A leucine on a lysine-rich helix marks this site on a bacterial HPt domain-containing protein, offering a greasy surface amid positive charges. All structures and binding changes described here come from computation, not experiment.

Target sequence: MFERFGLKRKLSQDEEIKNSLKKAEKICNELIGHSLKPLDISGYNYTADEAIEELGLDDGLVHQLVEDYVIQILKSKSVFHNHIEDLKKARQENTILDYTPLRELAHKNLGVARNLRIKDAQKILDELMTKDDLEYLSVCLEVLEACAIKLKPKCAYNTMKLIEIKNSI

Starting minibinder, 81 residues: SENKETEEVSKRFLKKFKKAKGNKKGQEEIKKKMTLYLILMSEQTKDERLIDLIEDLAEAEDEDRVIEIMRKIIKYYRERQ

Modelled complex:
Amino acid sequence: MFERFGLKRKLSQDEEIKNSLKKAEKICNELIGHSLKPLDISGYNYTADEAIEELGLDDGLVHQLVEDYVIQILKSKSVFHNHIEDLKKARQENTILDYTPLRELAHKNLGVARNLRIKDAQKILDELMTKDDLEYLSVCLEVLEACAIKLKPKCAYNTMKLIEIKNSI
Amino acid sequence: SENKETEEVSKRFLKKFKKAKGNKKGQEEIKKKMTLYLILMSEQTKDERLIDLIEDLAEAEDEDRVIEIMRKIIKYYRERQ
Repeated sequence: MFERFGLKRKLSQDEEIKNSLKKAEKICNELIGHSLKPLDISGYNYTADEAIEELGLDDGLVHQLVEDYVIQILKSKSVFHNHIEDLKKARQENTILDYTPLRELAHKNLGVARNLRIKDAQKILDELMTKDDLEYLSVCLEVLEACAIKLKPKCAYNTMKLIEIKNSI
Repeated sequence: SENKETEEVSKRFLKKFKKAKGNKKGQEEIKKKMTLYLILMSEQTKDERLIDLIEDLAEAEDEDRVIEIMRKIIKYYRERQ
């Protein structure tokens, strides 16, 4: 009965993917219009056309690379979060704020976003590279995740579900 | 590799399932999570043998049957590294 289980799971999964996408769109609209308004990324819609043309890459390869980027961002979220929380703890304890781990992770992901011409991600990652306000950087991270979900909703949903399941054991 | 990761995660699920012996509700929750994980990890595969094993896991109601199927799934991934 795998087909029956697979079909039932697929229909439920499709609704959950749509709900995840709607939530990500709401987050982007609310935060990009306020906290991130200076970045002027409201209304940005990614297309692979620029990356395909400028890199001379096959269309299917670019879409696979964008999925790989989304997976990388979602797996990196907890590491980004922990770096920001370490900085918040150092601030509370009046010890030295070492942004280097956060900046290095942001730089790694920024390189990938640049190569793929994902321009809203580039601007958000540049903020993670350059700004010091930890509450602002937490918002940047939340929007970065939401943007990744918008890029590849099914891939993002599956990745987040796998992360959730793996963490529960 | 993805197959090595899947083997390792599957081993962790099986260990937790065995530790939950005597807790039927706990074992069922672990089995549901194992099954969902394997469905997601196998979404791209066309290998009917693996798909059949995952279906058998989803339908298994007996502790020994779940363990038997999980050992076969772990072996499947171990052999494909």

That leucine is the target's Leu162. The binder's first two helices cover it and nearby Ile165 and Ile169, while the third meets the target's Met1, Phe2 and Phe5. Each variant is compared with the best design so far, initially this one.

Problem: Binder Glu5, in helix 1, forms a salt bridge with target Lys166. What does shortening it with E5D do?

Solution: The mutation is predicted to be neutral and is not kept. Asp5 has no stable partner, suggesting that the bridge itself is dispensable. Elsewhere, binder Glu55 picks up target Arg4, and binder Ala58 leaves target Phe5.

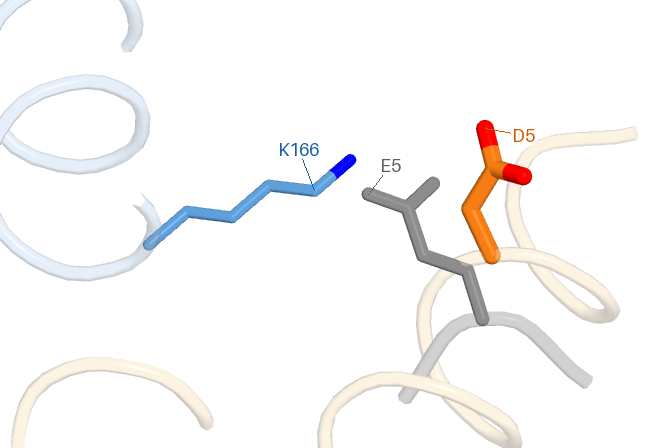
E5D near target Lys166, with the old side chain gray, the new one orange and target residues blue. Here and below, any dashes link polar atoms that lie close in one sampled model; the description keeps to bonds found in a majority of the models.

Problem: Binder Leu40, in helix 2, rests against target Lys161 and Leu162. How does L40H fare?

Solution: It is predicted to diminish binding sharply. No reliable bound arrangement emerges, but a polar ring probably suits this carbon-rich surface poorly.

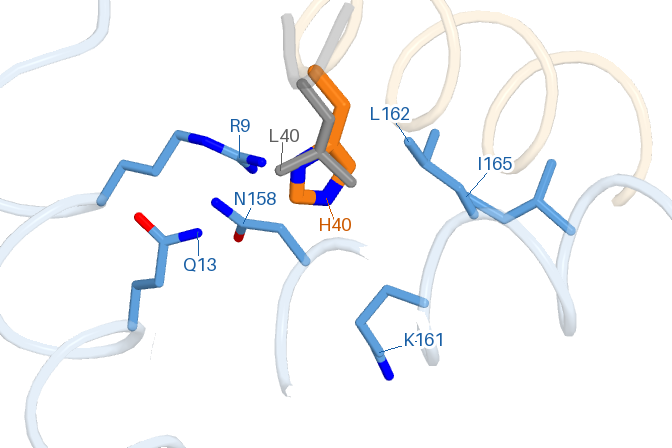
L40H with target Arg9, Gln13, Asn158, Lys161, Leu162 and Ile165.

Problem: Binder Glu43, in helix 2, pairs with the charge of target Lys154 and hydrogen-bonds to target Asn158. What follows from E43H?

Solution: Predicted binding is about the same, and glutamate stays. His43 only grazes target Met1, while binder Lys33 gains contact with target Ile165 and a hydrogen bond to target Ser168, which may compensate.

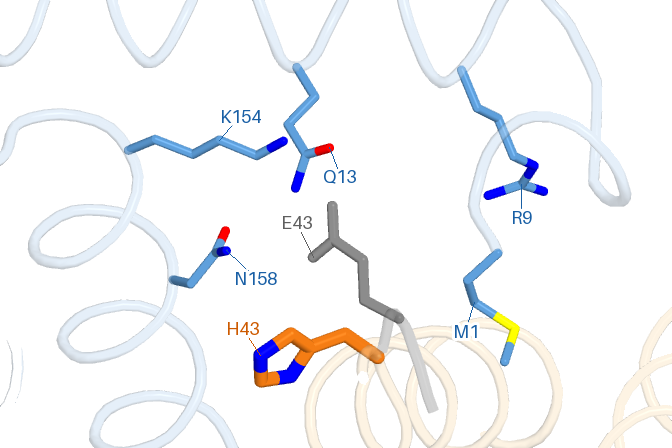
E43H with target Met1, Arg9, Gln13, Lys154 and Asn158.

Problem: Binder Ala58, in helix 3, touches target Phe5. What does an aromatic ring, A58Y, bring?

Solution: The change is predicted to be neutral and is set aside. Tyr58 finds no lasting contact, so its extra surface apparently goes unused.

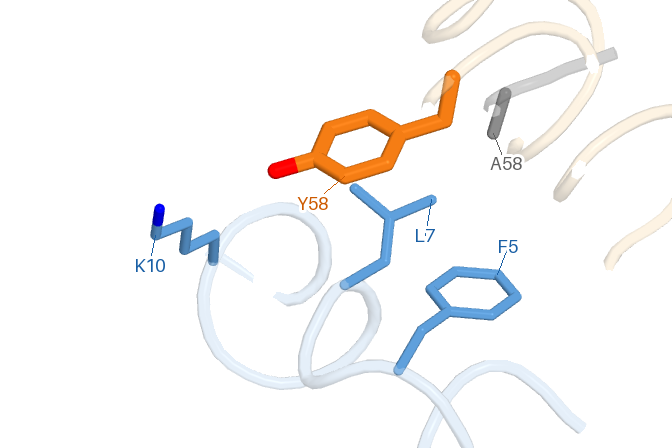
A58Y with target Phe5, Leu7 and Lys10.

Problem: Binder Lys33, in helix 2, lies against target Ser168. What happens when K33A trims it?

Solution: The result is a predicted loss. The complex cannot be modelled with confidence, though alanine is plausibly too short to reach the serine.

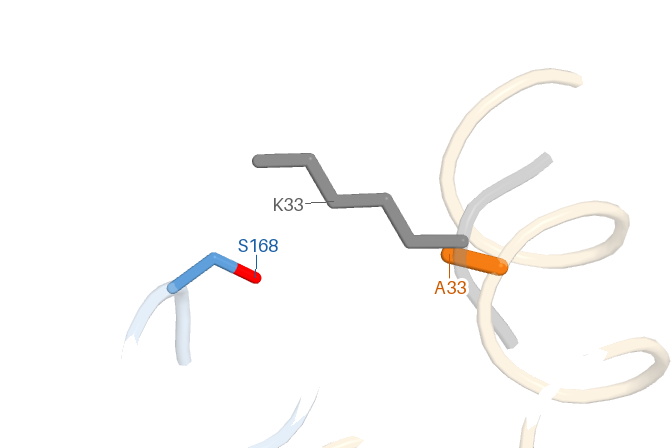
K33A with target Ser168.

Problem: Binder Tyr37, in helix 2, covers target Leu162 and Ile165. How does Y37L compare?

Solution: It is predicted to destabilize the complex. The binder's placement becomes uncertain; perhaps leucine, though hydrophobic, cannot span both residues as the broad ring does.

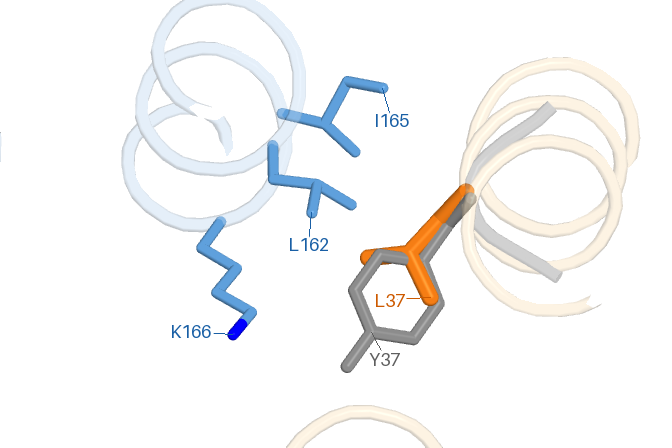
Y37L with target Leu162, Ile165 and Lys166.

Problem: Binder Leu36, in helix 2, contacts target Lys161 and Ile165. What does a negative charge, L36D, do here?

Solution: Predicted binding hardly moves, and leucine is retained. Asp36 just brushes target Ile165, and binder Glu43 loses its bridge to target Lys154. The contacts do not explain this tolerance.

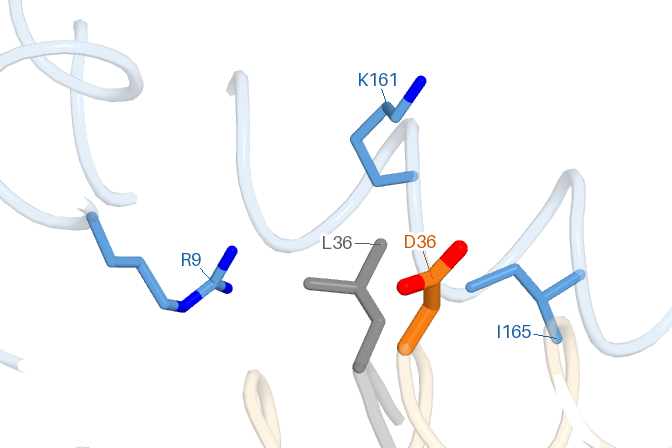
L36D with target Arg9, Lys161 and Ile165.

Problem: Y37H puts a different ring where binder Tyr37 meets target Leu162 and Ile165. What is the effect?

Solution: The mutation is predicted to be deleterious. There is no dependable structure to inspect, but a smaller, more polar ring may cover this hydrophobic pair less well.

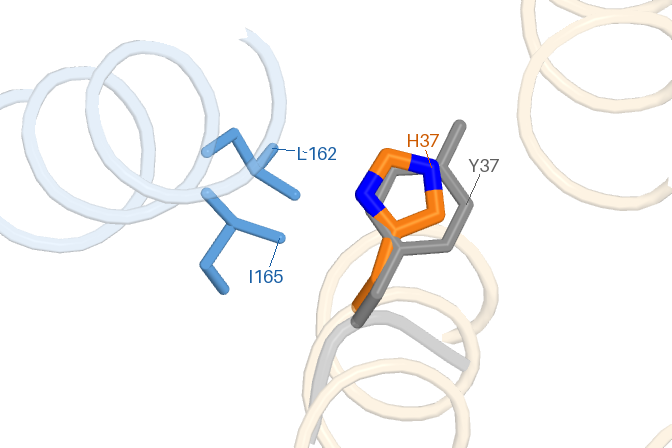
Y37H with target Leu162 and Ile165.

Problem: E5N removes the charge that binder Glu5 presents to target Lys166. How does the complex respond?

Solution: Binding is predicted to diminish, and the bound geometry is unresolved. Since similarly sized aspartate is tolerated, negative charge may matter here even without a direct salt bridge.

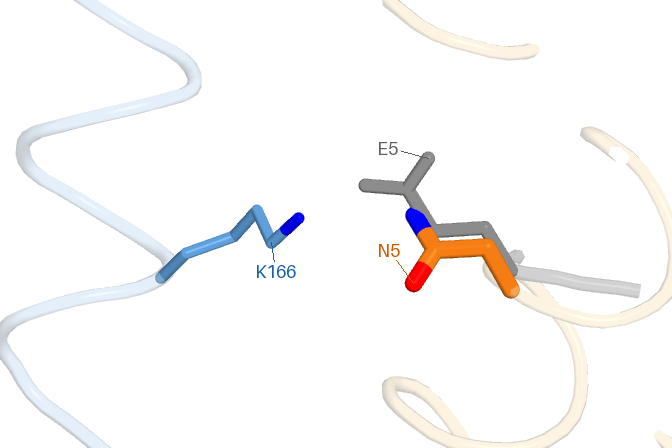
E5N with target Lys166.

Problem: L40I moves the branch point of binder Leu40, which sits on target Lys161 and Leu162. What comes of it?

Solution: The predicted gain is large, and this becomes the best design so far. Ile40 keeps both contacts and adds target Arg9 and Asn158. Binder Glu5 gains a salt bridge to target Lys75, and binder Lys33 a hydrogen bond to target Ser168. Branching nearer the backbone may seat the helix more snugly while preserving the greasiness that histidine lacks.

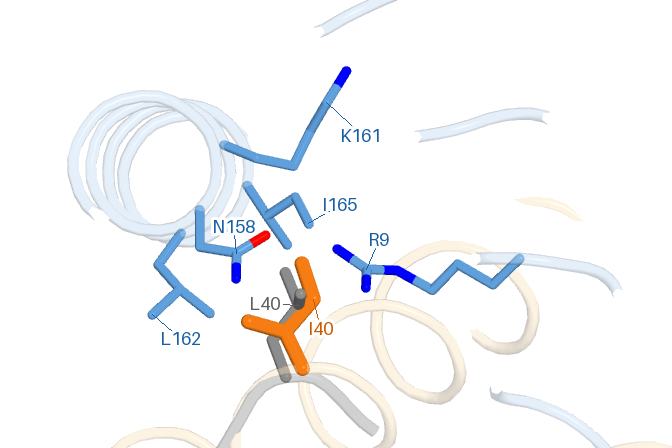
L40I with target Arg9, Asn158, Lys161, Leu162 and Ile165.

Problem: Binder Phe13, in helix 1, nestles against target Ile165 and Ile169. With L40I in place, what does F13W do?

Solution: It is predicted to be strongly deleterious. No trustworthy arrangement is found; tryptophan's double ring may be too bulky beside the two isoleucines.

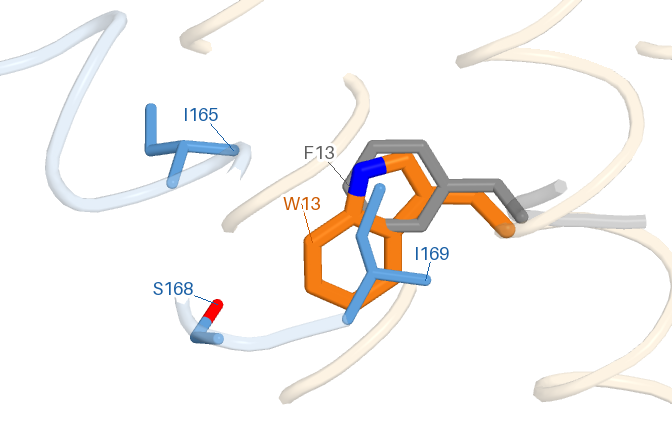
F13W with target Ile165, Ser168 and Ile169.

Problem: Binder Glu43 now forms a salt bridge with target Arg9 and a hydrogen bond with target Asn158. How does E43P fare?

Solution: A large loss is predicted. Pro43 merely skims target Met1, and binder Glu5, Val9 and Lys33 lose interactions with target Lys75, Lys166 and Ser168, respectively. Besides removing the charge, proline may distort the helix.

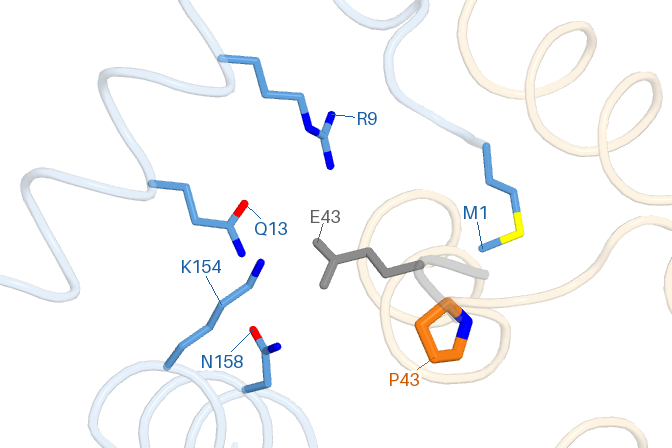
E43P with target Met1, Arg9, Gln13, Lys154 and Asn158.

Problem: E43N substitutes a short amide for binder Glu43, the partner of target Arg9 and Asn158. What results?

Solution: It is predicted to destabilize the complex greatly. Asn43 scarcely reaches target Lys154 and Asn158, while binder Glu5, Ile40 and Ile51 lose their links to target Lys75, Arg9 and Phe2, respectively. Given the earlier neutral result for E43H, glutamate may matter more once Ile40 is present.

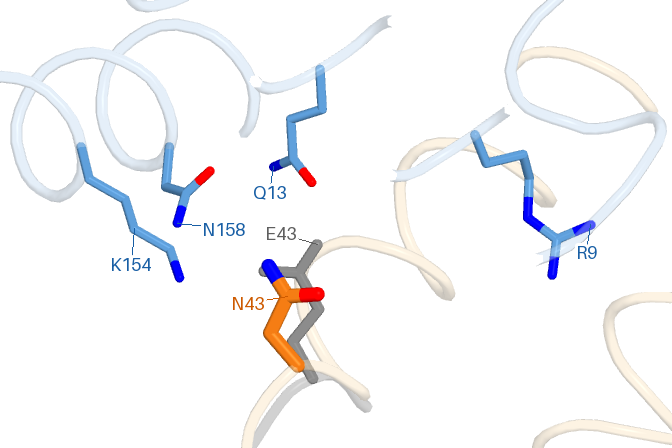
E43N with target Arg9, Gln13, Lys154 and Asn158.

Problem: Y37R places a positive charge where binder Tyr37 lies over target Leu162 and Ile165. What changes?

Solution: The variant shows a predicted loss. The binder sits differently, and Arg37 has no consistent target contact. Like leucine and histidine, arginine probably cannot replace tyrosine's broad face, and nearby target lysines may repel it.

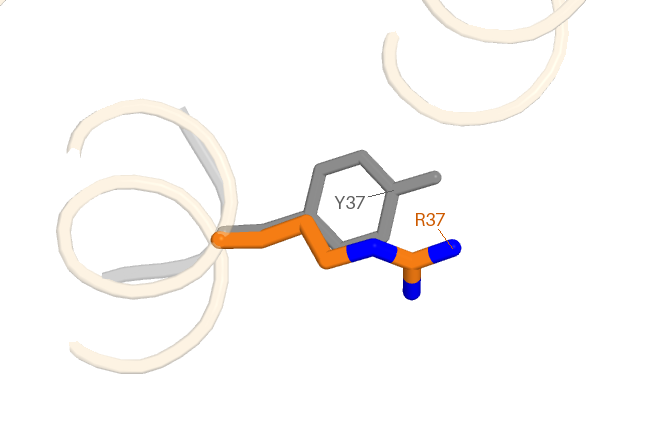
Y37R, with the old binder laid onto the new pose and no target residue near enough to draw.

Problem: Binder Lys33 both leans on and hydrogen-bonds to target Ser168. How does K33R, which keeps the charge, compare?

Solution: It is predicted to diminish binding. Arg33 retains the hydrogen bond but not the packing; binder Glu5 loses its bridge to target Lys75, and binder Ile40 parts from target Arg9. Together with K33A, this suggests that lysine's size and shape count.

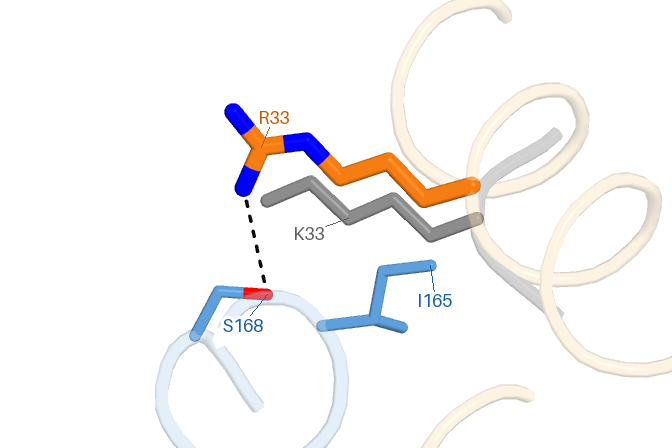
K33R with target Ile165 and Ser168.

Problem: Binder Ser42, in helix 2, has no persistent contact with the target. What does removing its hydroxyl with S42A do?

Solution: The mutation is predicted to boost binding and is carried forward. Ala42 meets target Phe2, and binder Gln44 gains a hydrogen bond to target Thr159, although binder Glu43 loses its own to target Asn158. Alanine favors helices, and its methyl group probably suits the aromatic ring better than a hydroxyl does.

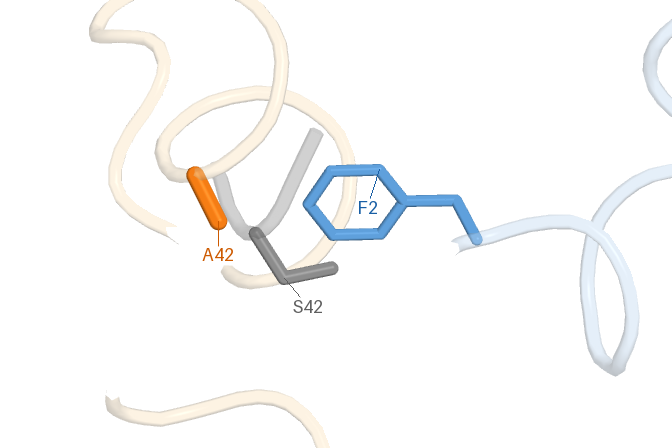
S42A with target Phe2.

The best design overall combines L40I and S42A, with a confidently modelled interface and a large predicted gain over the start.

Final sequence: SENKETEEVSKRFLKKFKKAKGNKKGQEEIKKKMTLYLIIMAEQTKDERLIDLIEDLAEAEDEDRVIEIMRKIIKYYRERQ

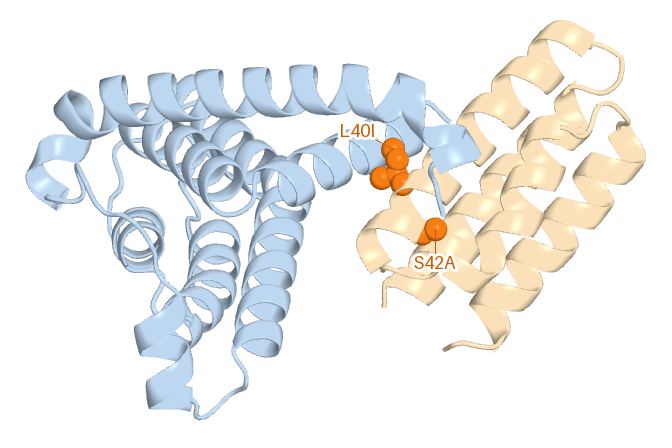
The final complex, with the target pale blue, the binder pale orange and the L40I and S42A side chains as orange spheres.

The predictions favor a closely fitted hydrophobic center over target Leu162, Ile165 and Ile169. On the binder, that means isoleucine at position 40, tyrosine's broad ring at 37 and phenylalanine at 13. A small nonpolar alanine at 42 suits target Phe2, part of a second patch with Phe5 that binder Ile51 also covers.

Around that center, they favor a binder with a negative charge at 5, facing target lysines; lysine at 33, reaching target Ser168; and, alongside Ile40, glutamate at 43, whose salt bridge returns to target Lys154 in the final model. They disfavor histidine at 40, tryptophan at 13, smaller or charged replacements at 37, alanine or arginine at 33, asparagine at 5 or 43, and proline at 43. Binder positions 36 and 58 appear more forgiving, though each judgment rests on a single variant.